# Substitutions in a nanobody aimed at a DUF2188 domain protein

The target is a DUF2188 domain-containing protein from Gammaproteobacteria: MSVIMKCTTKARIRILKGGWQVAEDDDESKYVKNLAVNLSIVGNEKNGYHLLMEPEGCFVADSHYESIAEAKEDASDSLGVKDSDWV

The starting binder is a 116-residue nanobody: QVQLVESGGGLVQPRGSLRLSCAASGFTVLEAYMSWYRQAPGKEREMVSTIIKGKNQSNYSDSVKGRFTISRDNAKNTVYLHMNSLKPEDTAVYYCNADGEDIDPWGQGTQVTVSS

Predicted starting complex, target first:
């Protein structure tokens, strides 16, 4: 497993009984917290790529993609991460 | 009638693999937060993995991240837990749970035993 790139952002995170999700814009629940989220893309061409998202204090979310571009698109759609944010 | 039925448990050697299945009836798995929990003897039930209602996002506990994968087959109305790199500490009864509107069913559990 090889880390390809990383970034950190802040997001509104809804805490669930068994995990978390990005809060909807109109979600006013007391379970919504504004948290730092660590992101990484890991993997390779042979096995595909994983987008890992870890809000502070939360379990990891792991999504699998065939390309880095698809993983970046998910991060952009979910958390507003820009291409220039990745290091 | 809402029901969850787990299957696929068994005895496996360390570093082995298993796939657990959770067949749902009475509701659509895409419309619920579907989770796997496990309970080892003498321990409290702990979350293993959750797949998010209506999304392809899945969460994993620290103890299983990188080793287990949860997935959903909407056509079969079934959720899977793909377990790789199994360790003796993964030995437990594994339970499927759904959390949706006015429902919170649990399955009967399926035993996973990883030999030491």
């Amino acid at each position: 497993m090889s880390v390809i790139m990383k970034c950190t952002t802040k997001a509104r995170i809804r805490i669930l009984k068994g995990g978390w999700q990005v809060a909807e814009d109109d979600d006013e629940s007391k379970y919504v917290k504004n948290l730092a989220v660590n992101l990484s893309i890991v993997g390779n061409e042979k096995n595909g790529y994983h987008l890992l998202m870890e809000p502070e204090g939360c379990f990891v979310a792991d999504s699998h993609y065939e390309s880095i571009a698809e993983a970046k698109e998910d991060a952009s759609d979910s958390l507003g991460v820009k291409d220039s944010d990745w290091v | 009638q809402v029901q969850l039925v787990e299957s696929g448990g068994g005895l496996v050697q360390p570093r082995g693999s298993l796939r657990l299945s959770c067949a749902a009836s009475g509701f659509t798995v895409l419309e619920a937060y579907m989770s796997w929990y496990r309970q080892a003897p003498g321990k409290e039930r702990e979350m293993v993995s959750t797949i998010i209602k209506g999304k392809n996002q899945s969460n994993y506990s620290d103890s299983v991240k990188g080793r287990f994968t949860i997935s959903r087959d909407n056509a079969k109305n079934t959720v899977y837990l793909h377990m790789n790199s199994l360790k003796p500490e993964d030995t437990a009864v594994y339970y499927c749970n759904a959390d949706g509107e006015d429902i919170d069913p649990w399955g009967q559990g399926t035993q996973v035993t990883v030999s030491s």

The site centers on the target's Lys17–Gly18–Gly19 loop, flanked by strand residues Leu16, Trp20 and Gln21. Alongside it, target Phe59 and Val60 lead into a strand containing Ala61, Asp62 and Ser63. The nanobody meets this surface largely through CDR2 and nearby framework residues. Numbering is sequential along each chain, with no antibody scheme applied.

Every structure and outcome here is a computed prediction, with no laboratory measurement behind it. Each candidate is compared with the parent sequence, meaning the best design so far, and every substitution is in the binder.

## p.Tyr33Lys and p.Ser58Asn

Q: Tyr33 in CDR1 rests against target Leu16 and Gln21 and hydrogen-bonds to the latter. Ser58 in CDR2 makes a backbone-to-backbone hydrogen bond with target Asp62. What happens with lysine at 33 and asparagine at 58?

A: The calculation strongly disfavors the pair and finds no reliable binding pose. Either substitution could be responsible.

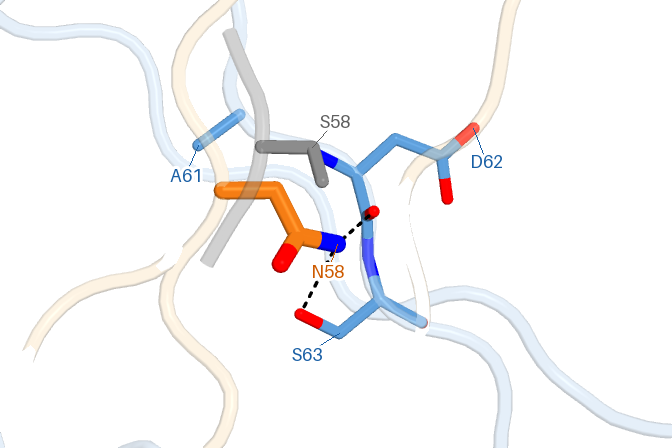
Close-up of p.Ser58Asn near target Ala61, Asp62 and Ser63, with the old side chain gray, the new one orange and target residues blue. Here and below, any dashes link polar atoms that lie close in one sampled model; the text follows the consensus of the predictions, so the two can differ.

## p.Tyr33Met

Q: Can methionine take over from Tyr33 against target Leu16 and Gln21?

A: It is heavily disfavored, and the placement of the nanobody becomes uncertain. Methionine is hydrophobic but has neither a rigid ring nor a hydroxyl, and this starting arrangement may depend on one or both.

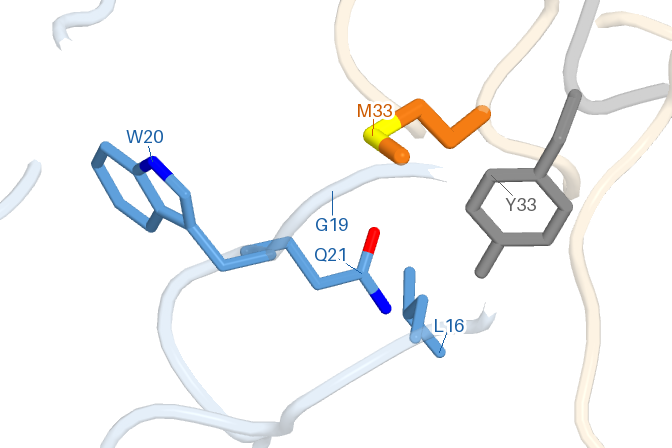
The p.Tyr33Met substitution with target Leu16, Gly19, Trp20 and Gln21.

## p.Lys55Thr

Q: Lys55 in CDR2 only brushes target Gln21 and Glu24. What does a short, neutral threonine do here?

A: This candidate is strongly disfavored, with no convincing complex. Such faint contacts do not explain the loss, though the positive charge might matter near an acidic target surface.

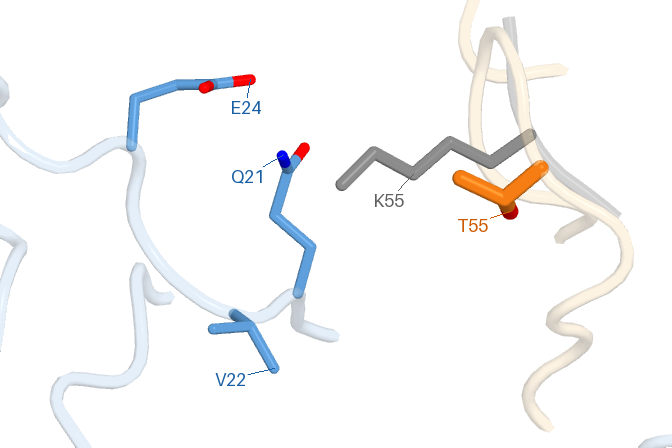
The p.Lys55Thr substitution with target Gln21, Val22 and Glu24.

## p.Thr50Ala

Q: Thr50 in CDR2 sits against target Gly18 and hydrogen-bonds to its backbone. How does alanine compare?

A: The calculation disfavors it by a wide margin and settles on no pose. Glycine leaves its backbone exposed to a short polar partner, and alanine probably suffers from losing both the hydroxyl and some bulk.

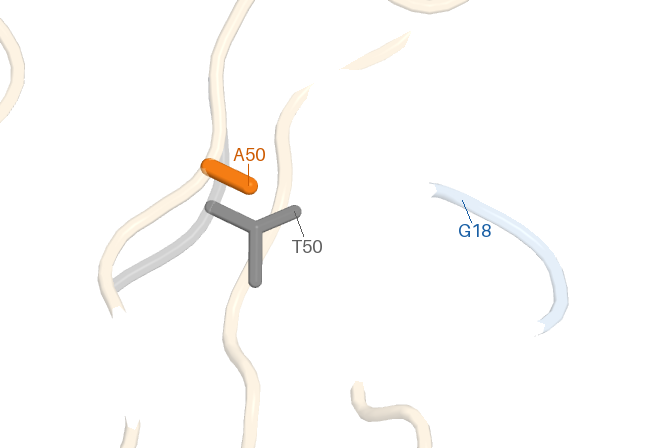
The p.Thr50Ala substitution beside target Gly18.

## p.Tyr33Lys

Q: What if lysine replaces Tyr33, the partner of target Leu16 and Gln21, while Ser58 stays?

A: Lysine alone is strongly disfavored and yields no dependable pose. A flexible, charged chain is plausibly a poor match for the leucine. This substitution could account for the earlier paired result, leaving the effect of p.Ser58Asn unknown.

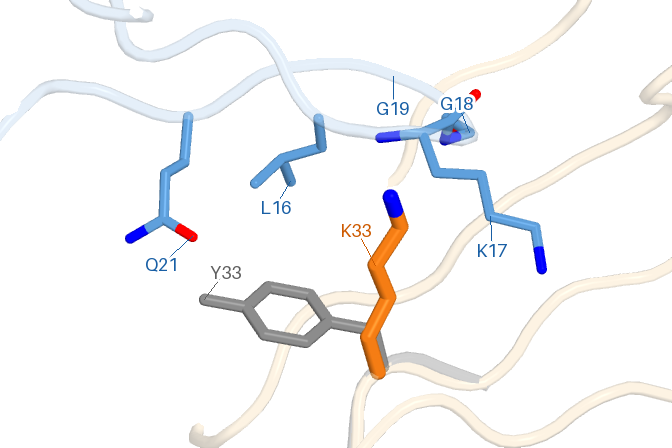
The p.Tyr33Lys variant laid onto the parent's pose, with target Leu16, Lys17, Gly18, Gly19 and Gln21.

## p.Tyr33Asp and p.Asp104Tyr

Q: Tyr33 covers target Leu16 and Gln21, while Asp104 in CDR3 forms a salt bridge with target Lys17. What comes of exchanging the two residue types?

A: The exchange is sharply disfavored, and no trustworthy complex emerges. It removes both a ring and a salt bridge, so their separate costs cannot be read.

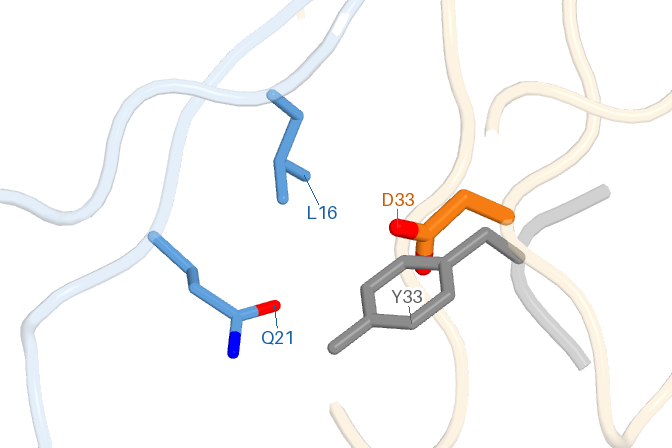
The p.Tyr33Asp substitution with target Leu16 and Gln21.

## p.Gln57Arg

Q: Gln57 in CDR2 lies against target Trp20 and Ala61 and hydrogen-bonds to the Trp20 backbone. How does arginine fare?

A: It is strongly disfavored by the calculation, which cannot place the binder with confidence. The longer, charged side chain may not fit where glutamine's neutral amide does.

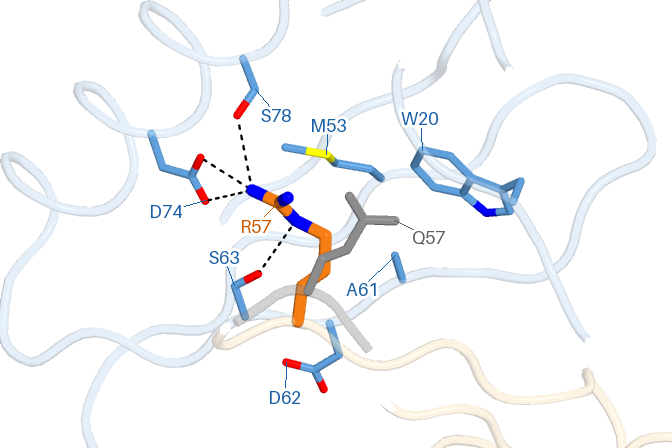
The p.Gln57Arg substitution among target residues including Trp20, Ala61, Asp62 and Ser63.

## p.Tyr33Ile and p.Thr50Ser

Q: Isoleucine replaces Tyr33 against target Leu16 and Gln21, and serine replaces Thr50 against target Gly18. What is the result?

A: Together they are heavily disfavored, leaving no credible pose. Serine keeps a hydroxyl, but the accompanying substitution prevents any verdict on whether that suffices. The starting design remains the parent sequence.

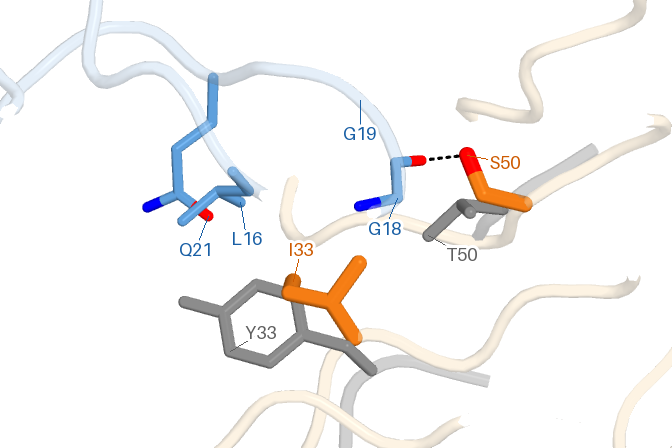
The p.Tyr33Ile and p.Thr50Ser substitutions with target Leu16, Gly18, Gly19 and Gln21.

## p.Asn59Met and p.Asp104Gln

Q: Asn59 in CDR2 touches target Gly19 and hydrogen-bonds to the target Trp20 backbone, and Asp104 pairs with target Lys17. What do methionine at 59 and glutamine at 104 bring?

A: The calculation favors this candidate, and it becomes the parent sequence. Met59 spreads across target Gly19, Trp20, Phe59 and Ala61, while Gln104 has no lasting target contact.

The pose also shifts. Binder Tyr33 leaves target Gln21, settles against Gly18 and gains hydrogen bonds to the Gly19 and Trp20 backbone. Binder Gln57 loses its bond to that Trp20 backbone. Covering a hydrophobic patch is a plausible source of the gain, but this pair does not isolate it.

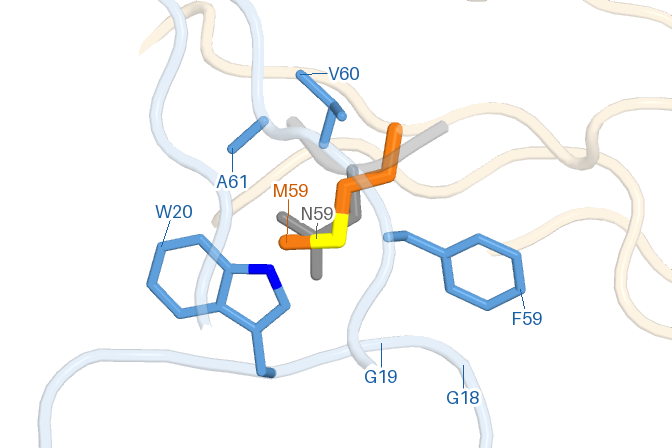
The p.Asn59Met substitution with target Gly19, Trp20, Phe59 and Ala61.

## p.Tyr33Asn

Q: Tyr33 now contacts target Leu16, Gly18 and Gly19 and hydrogen-bonds to the backbone from Gly18 through Trp20. What happens when it becomes asparagine?

A: Asparagine is favored and carried forward. Asn33 hydrogen-bonds to target Gln21, while binder Lys55 loses a salt bridge to target Asp74 and a hydrogen bond to target Ser78. The contacts do not explain the gain, although a smaller residue might suit the shifted pose.

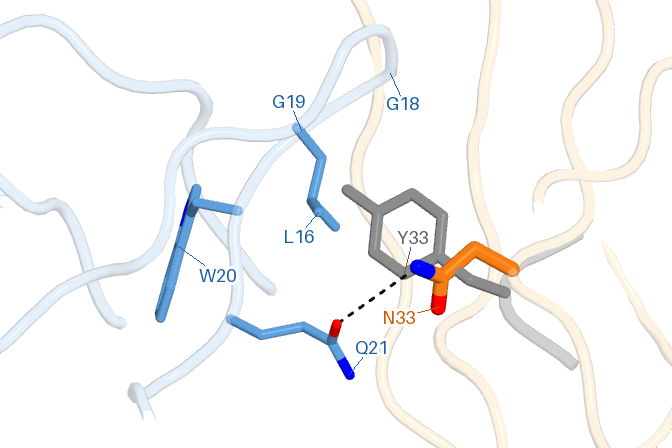
The p.Tyr33Asn substitution with target Leu16, Gly18, Gly19, Trp20 and Gln21.

## p.Asn33Leu

Q: Asn33 hydrogen-bonds to target Gln21. How does nonpolar leucine, of similar shape, compare?

A: The calculation is essentially indifferent, so Asn33 stays. Leu33 leans on target Leu16, binder Lys55 regains its links to target Asp74 and Ser78, and binder Gln57 hydrogen-bonds to target Ser63. In this background, position 33 apparently accepts either polar or hydrophobic contact.

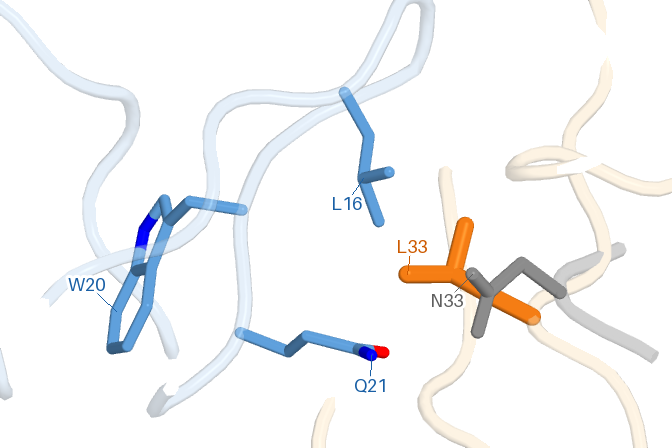
The p.Asn33Leu substitution with target Leu16, Trp20 and Gln21.

## p.Asn33Asp and p.Ile52Phe

Q: Asn33 bonds to target Gln21, and Ile52 in CDR2 grazes target Leu16 and Trp20. What follows from aspartate at 33 and phenylalanine at 52?

A: The combination is strongly disfavored, with no reliable pose. A poorly accommodated charge, a crowded ring or both could be the cause.

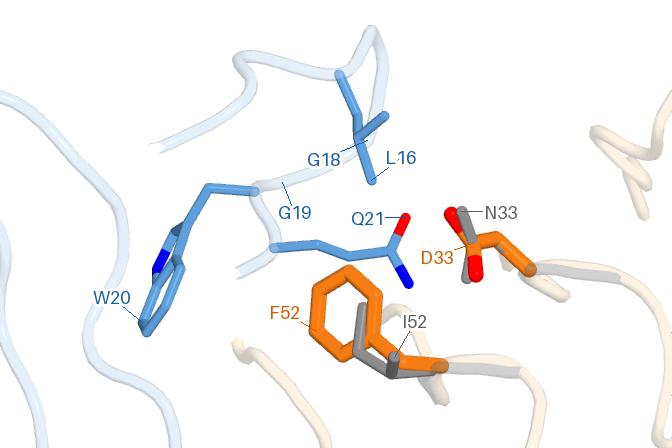
The p.Asn33Asp and p.Ile52Phe variant laid onto the parent's pose, with target Leu16, Trp20 and Gln21.

## p.Lys55Gln

Q: In the current parent sequence, Lys55 makes only glancing contact with target Ser78. What does glutamine change?

A: The calculation disfavors it severely. Gln55 finds no steady partner, and binder Met59 loses contact with target Phe59. Binder Tyr60 and Lys65 engage target Val60, but binder Asp62 comes near the like-charged target Glu54. Threonine and glutamine both remove a positive charge, suggesting that lysine helps orient the binder despite its slight contact.

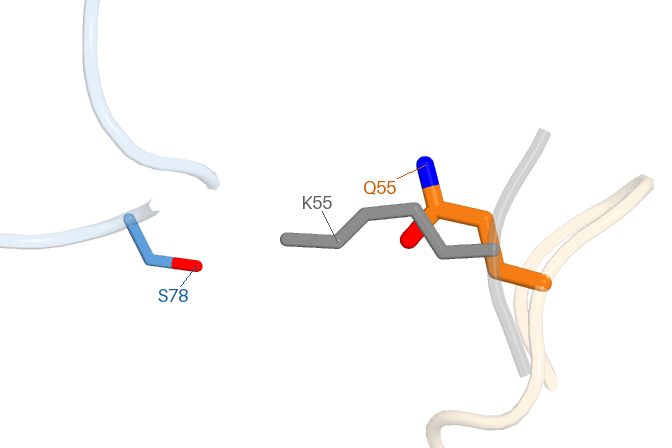
The p.Lys55Gln substitution beside target Ser78.

## p.Met59Ile

Q: Met59 covers target Gly19, Trp20, Phe59 and Ala61. Can isoleucine do the same job?

A: Isoleucine is strongly disfavored. It touches the same residues, and binder Tyr60 and Ser61 even add contacts with the target, so contacts alone give no explanation. Branching close to the backbone may fit this patch less well than methionine's pliable chain.

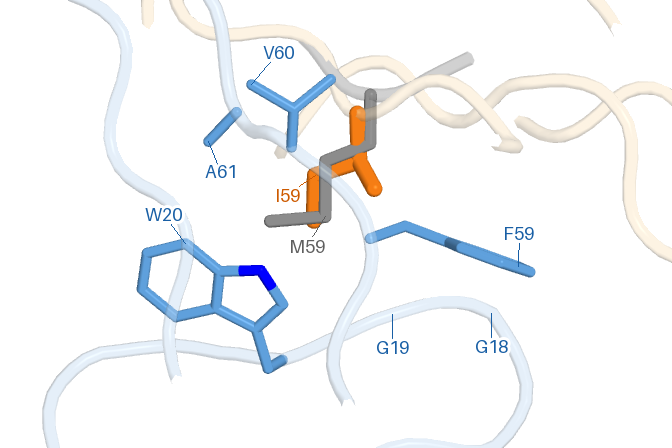
The p.Met59Ile substitution with target Gly19, Trp20, Phe59 and Ala61.

## p.Met59Phe

Q: Two of Met59's partners, target Trp20 and Phe59, are aromatic. How does a phenylalanine fare against them?

A: It is disfavored, though less heavily than isoleucine. The ring reaches the same patch, binder Gln57 bonds to target Ser63, and binder Tyr60 engages target Val60. However, Gln57 leaves target Ala61, and binder Tyr37 loses its hydrogen bond to the target Lys17 backbone. The rigid ring may displace neighboring contacts.

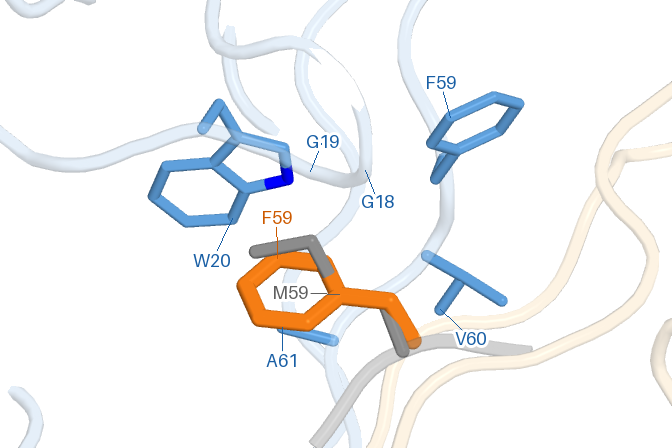
The p.Met59Phe substitution with target Gly19, Trp20, Phe59 and Ala61.

## p.Ser58Lys

Q: Ser58 pairs with target Asp62 through their backbones. What is the effect of lysine here?

A: The calculation favors lysine, which joins the parent sequence. Lys58 keeps the same backbone bond and shows no new contact. Longer-range attraction to the acidic target may help, but no salt bridge appears in the model.

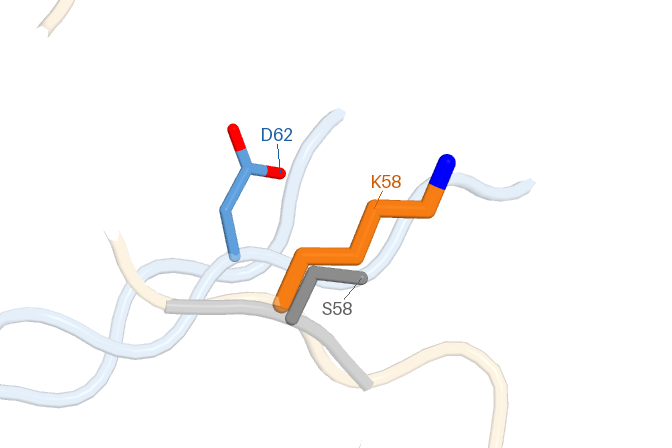
The p.Ser58Lys substitution beside target Asp62.

## p.Thr50Gly

Q: Thr50 still touches target Gly18 and bonds to its backbone. What happens with no side chain at all?

A: Glycine is heavily disfavored and gives no dependable pose. Together with the alanine result, this suggests that threonine's hydroxyl, its bulk or both matter before and after the pose shift.

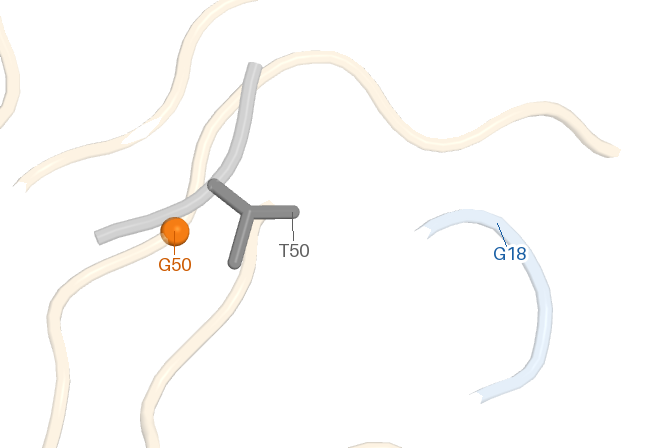
The p.Thr50Gly substitution beside target Gly18.

## p.Met59Asn

Q: Met59 spans target Gly19, Trp20, Phe59 and Ala61. What does restoring the original asparagine do?

A: The reversion is strongly disfavored by the calculation. Asn59 touches target Gly19 and hydrogen-bonds to Trp20, but no longer covers Phe59 or Ala61. Binder Gln57 returns to target Trp20 and binder Asn56 bonds to target Ser63, while binder Tyr37 loses its bonds to the target Lys17 and Gly18 backbone.

This isolates methionine's value in the present background. Its fit to the patch appears to outweigh the polar contacts that asparagine brings.

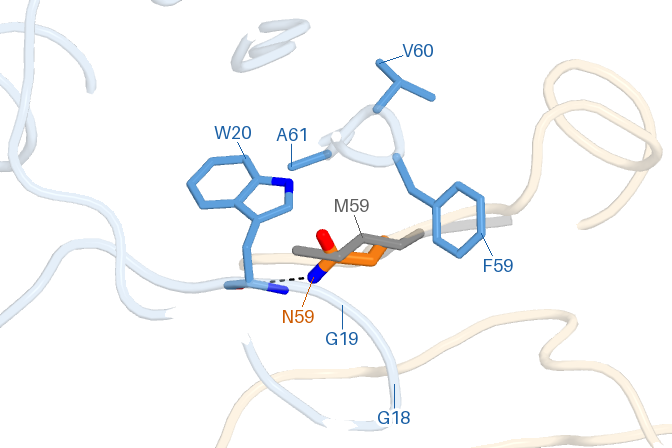
The p.Met59Asn substitution with target Gly19, Trp20, Phe59 and Ala61.

## The resulting design

The best design carries p.Tyr33Asn, p.Ser58Lys, p.Asn59Met and p.Asp104Gln: QVQLVESGGGLVQPRGSLRLSCAASGFTVLEANMSWYRQAPGKEREMVSTIIKGKNQKMYSDSVKGRFTISRDNAKNTVYLHMNSLKPEDTAVYYCNADGEDIQPWGQGTQVTVSS

The calculation favors it over the start by a large margin and predicts its interface with confidence.

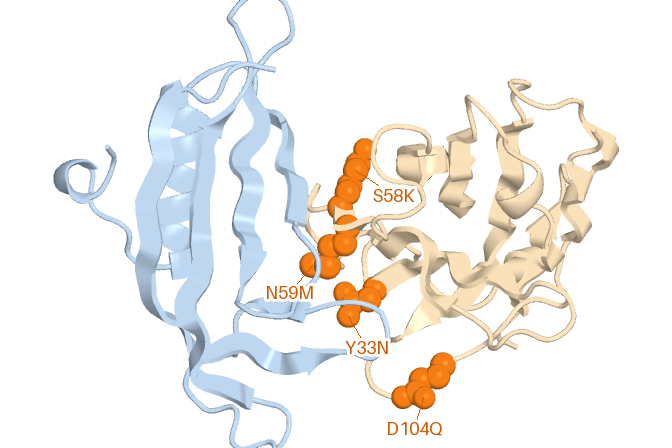
The whole final complex, with the target pale blue, the binder pale orange and side chains that differ from the start as orange spheres.

## What this target wants

The predictions favor a flexible, unbranched hydrophobic side chain at binder position 59, lying across target Gly19, Trp20, Phe59 and Ala61. Methionine is preferred to isoleucine, phenylalanine and asparagine. Binder Met47 adds cover over target Gly18 and Phe59, and binder Gln57 rests on target Ala61.

At the target loop, the favored design has polar groups that reach the backbone: Thr50 bonds to Gly18, and Tyr37 bonds to Lys17 and Gly18. Binder Tyr37 and Trp106 also lie against target Lys17, whose original salt bridge is not needed in this design. Of these loop-binding residues, only Thr50 is probed by substitution.

The predictions also favor lysine at binder positions 55 and 58, with 58 keeping its backbone bond to target Asp62. Position 33 depends on context: methionine and lysine are disfavored in the starting design, whereas asparagine and leucine do about equally well after the pose shifts.

The calculation argues against trimming Thr50 to alanine or glycine, neutralizing Lys55 or, at least in the starting design, putting arginine at 57. Extra contacts alone are a poor guide here, since several disfavored candidates gain them.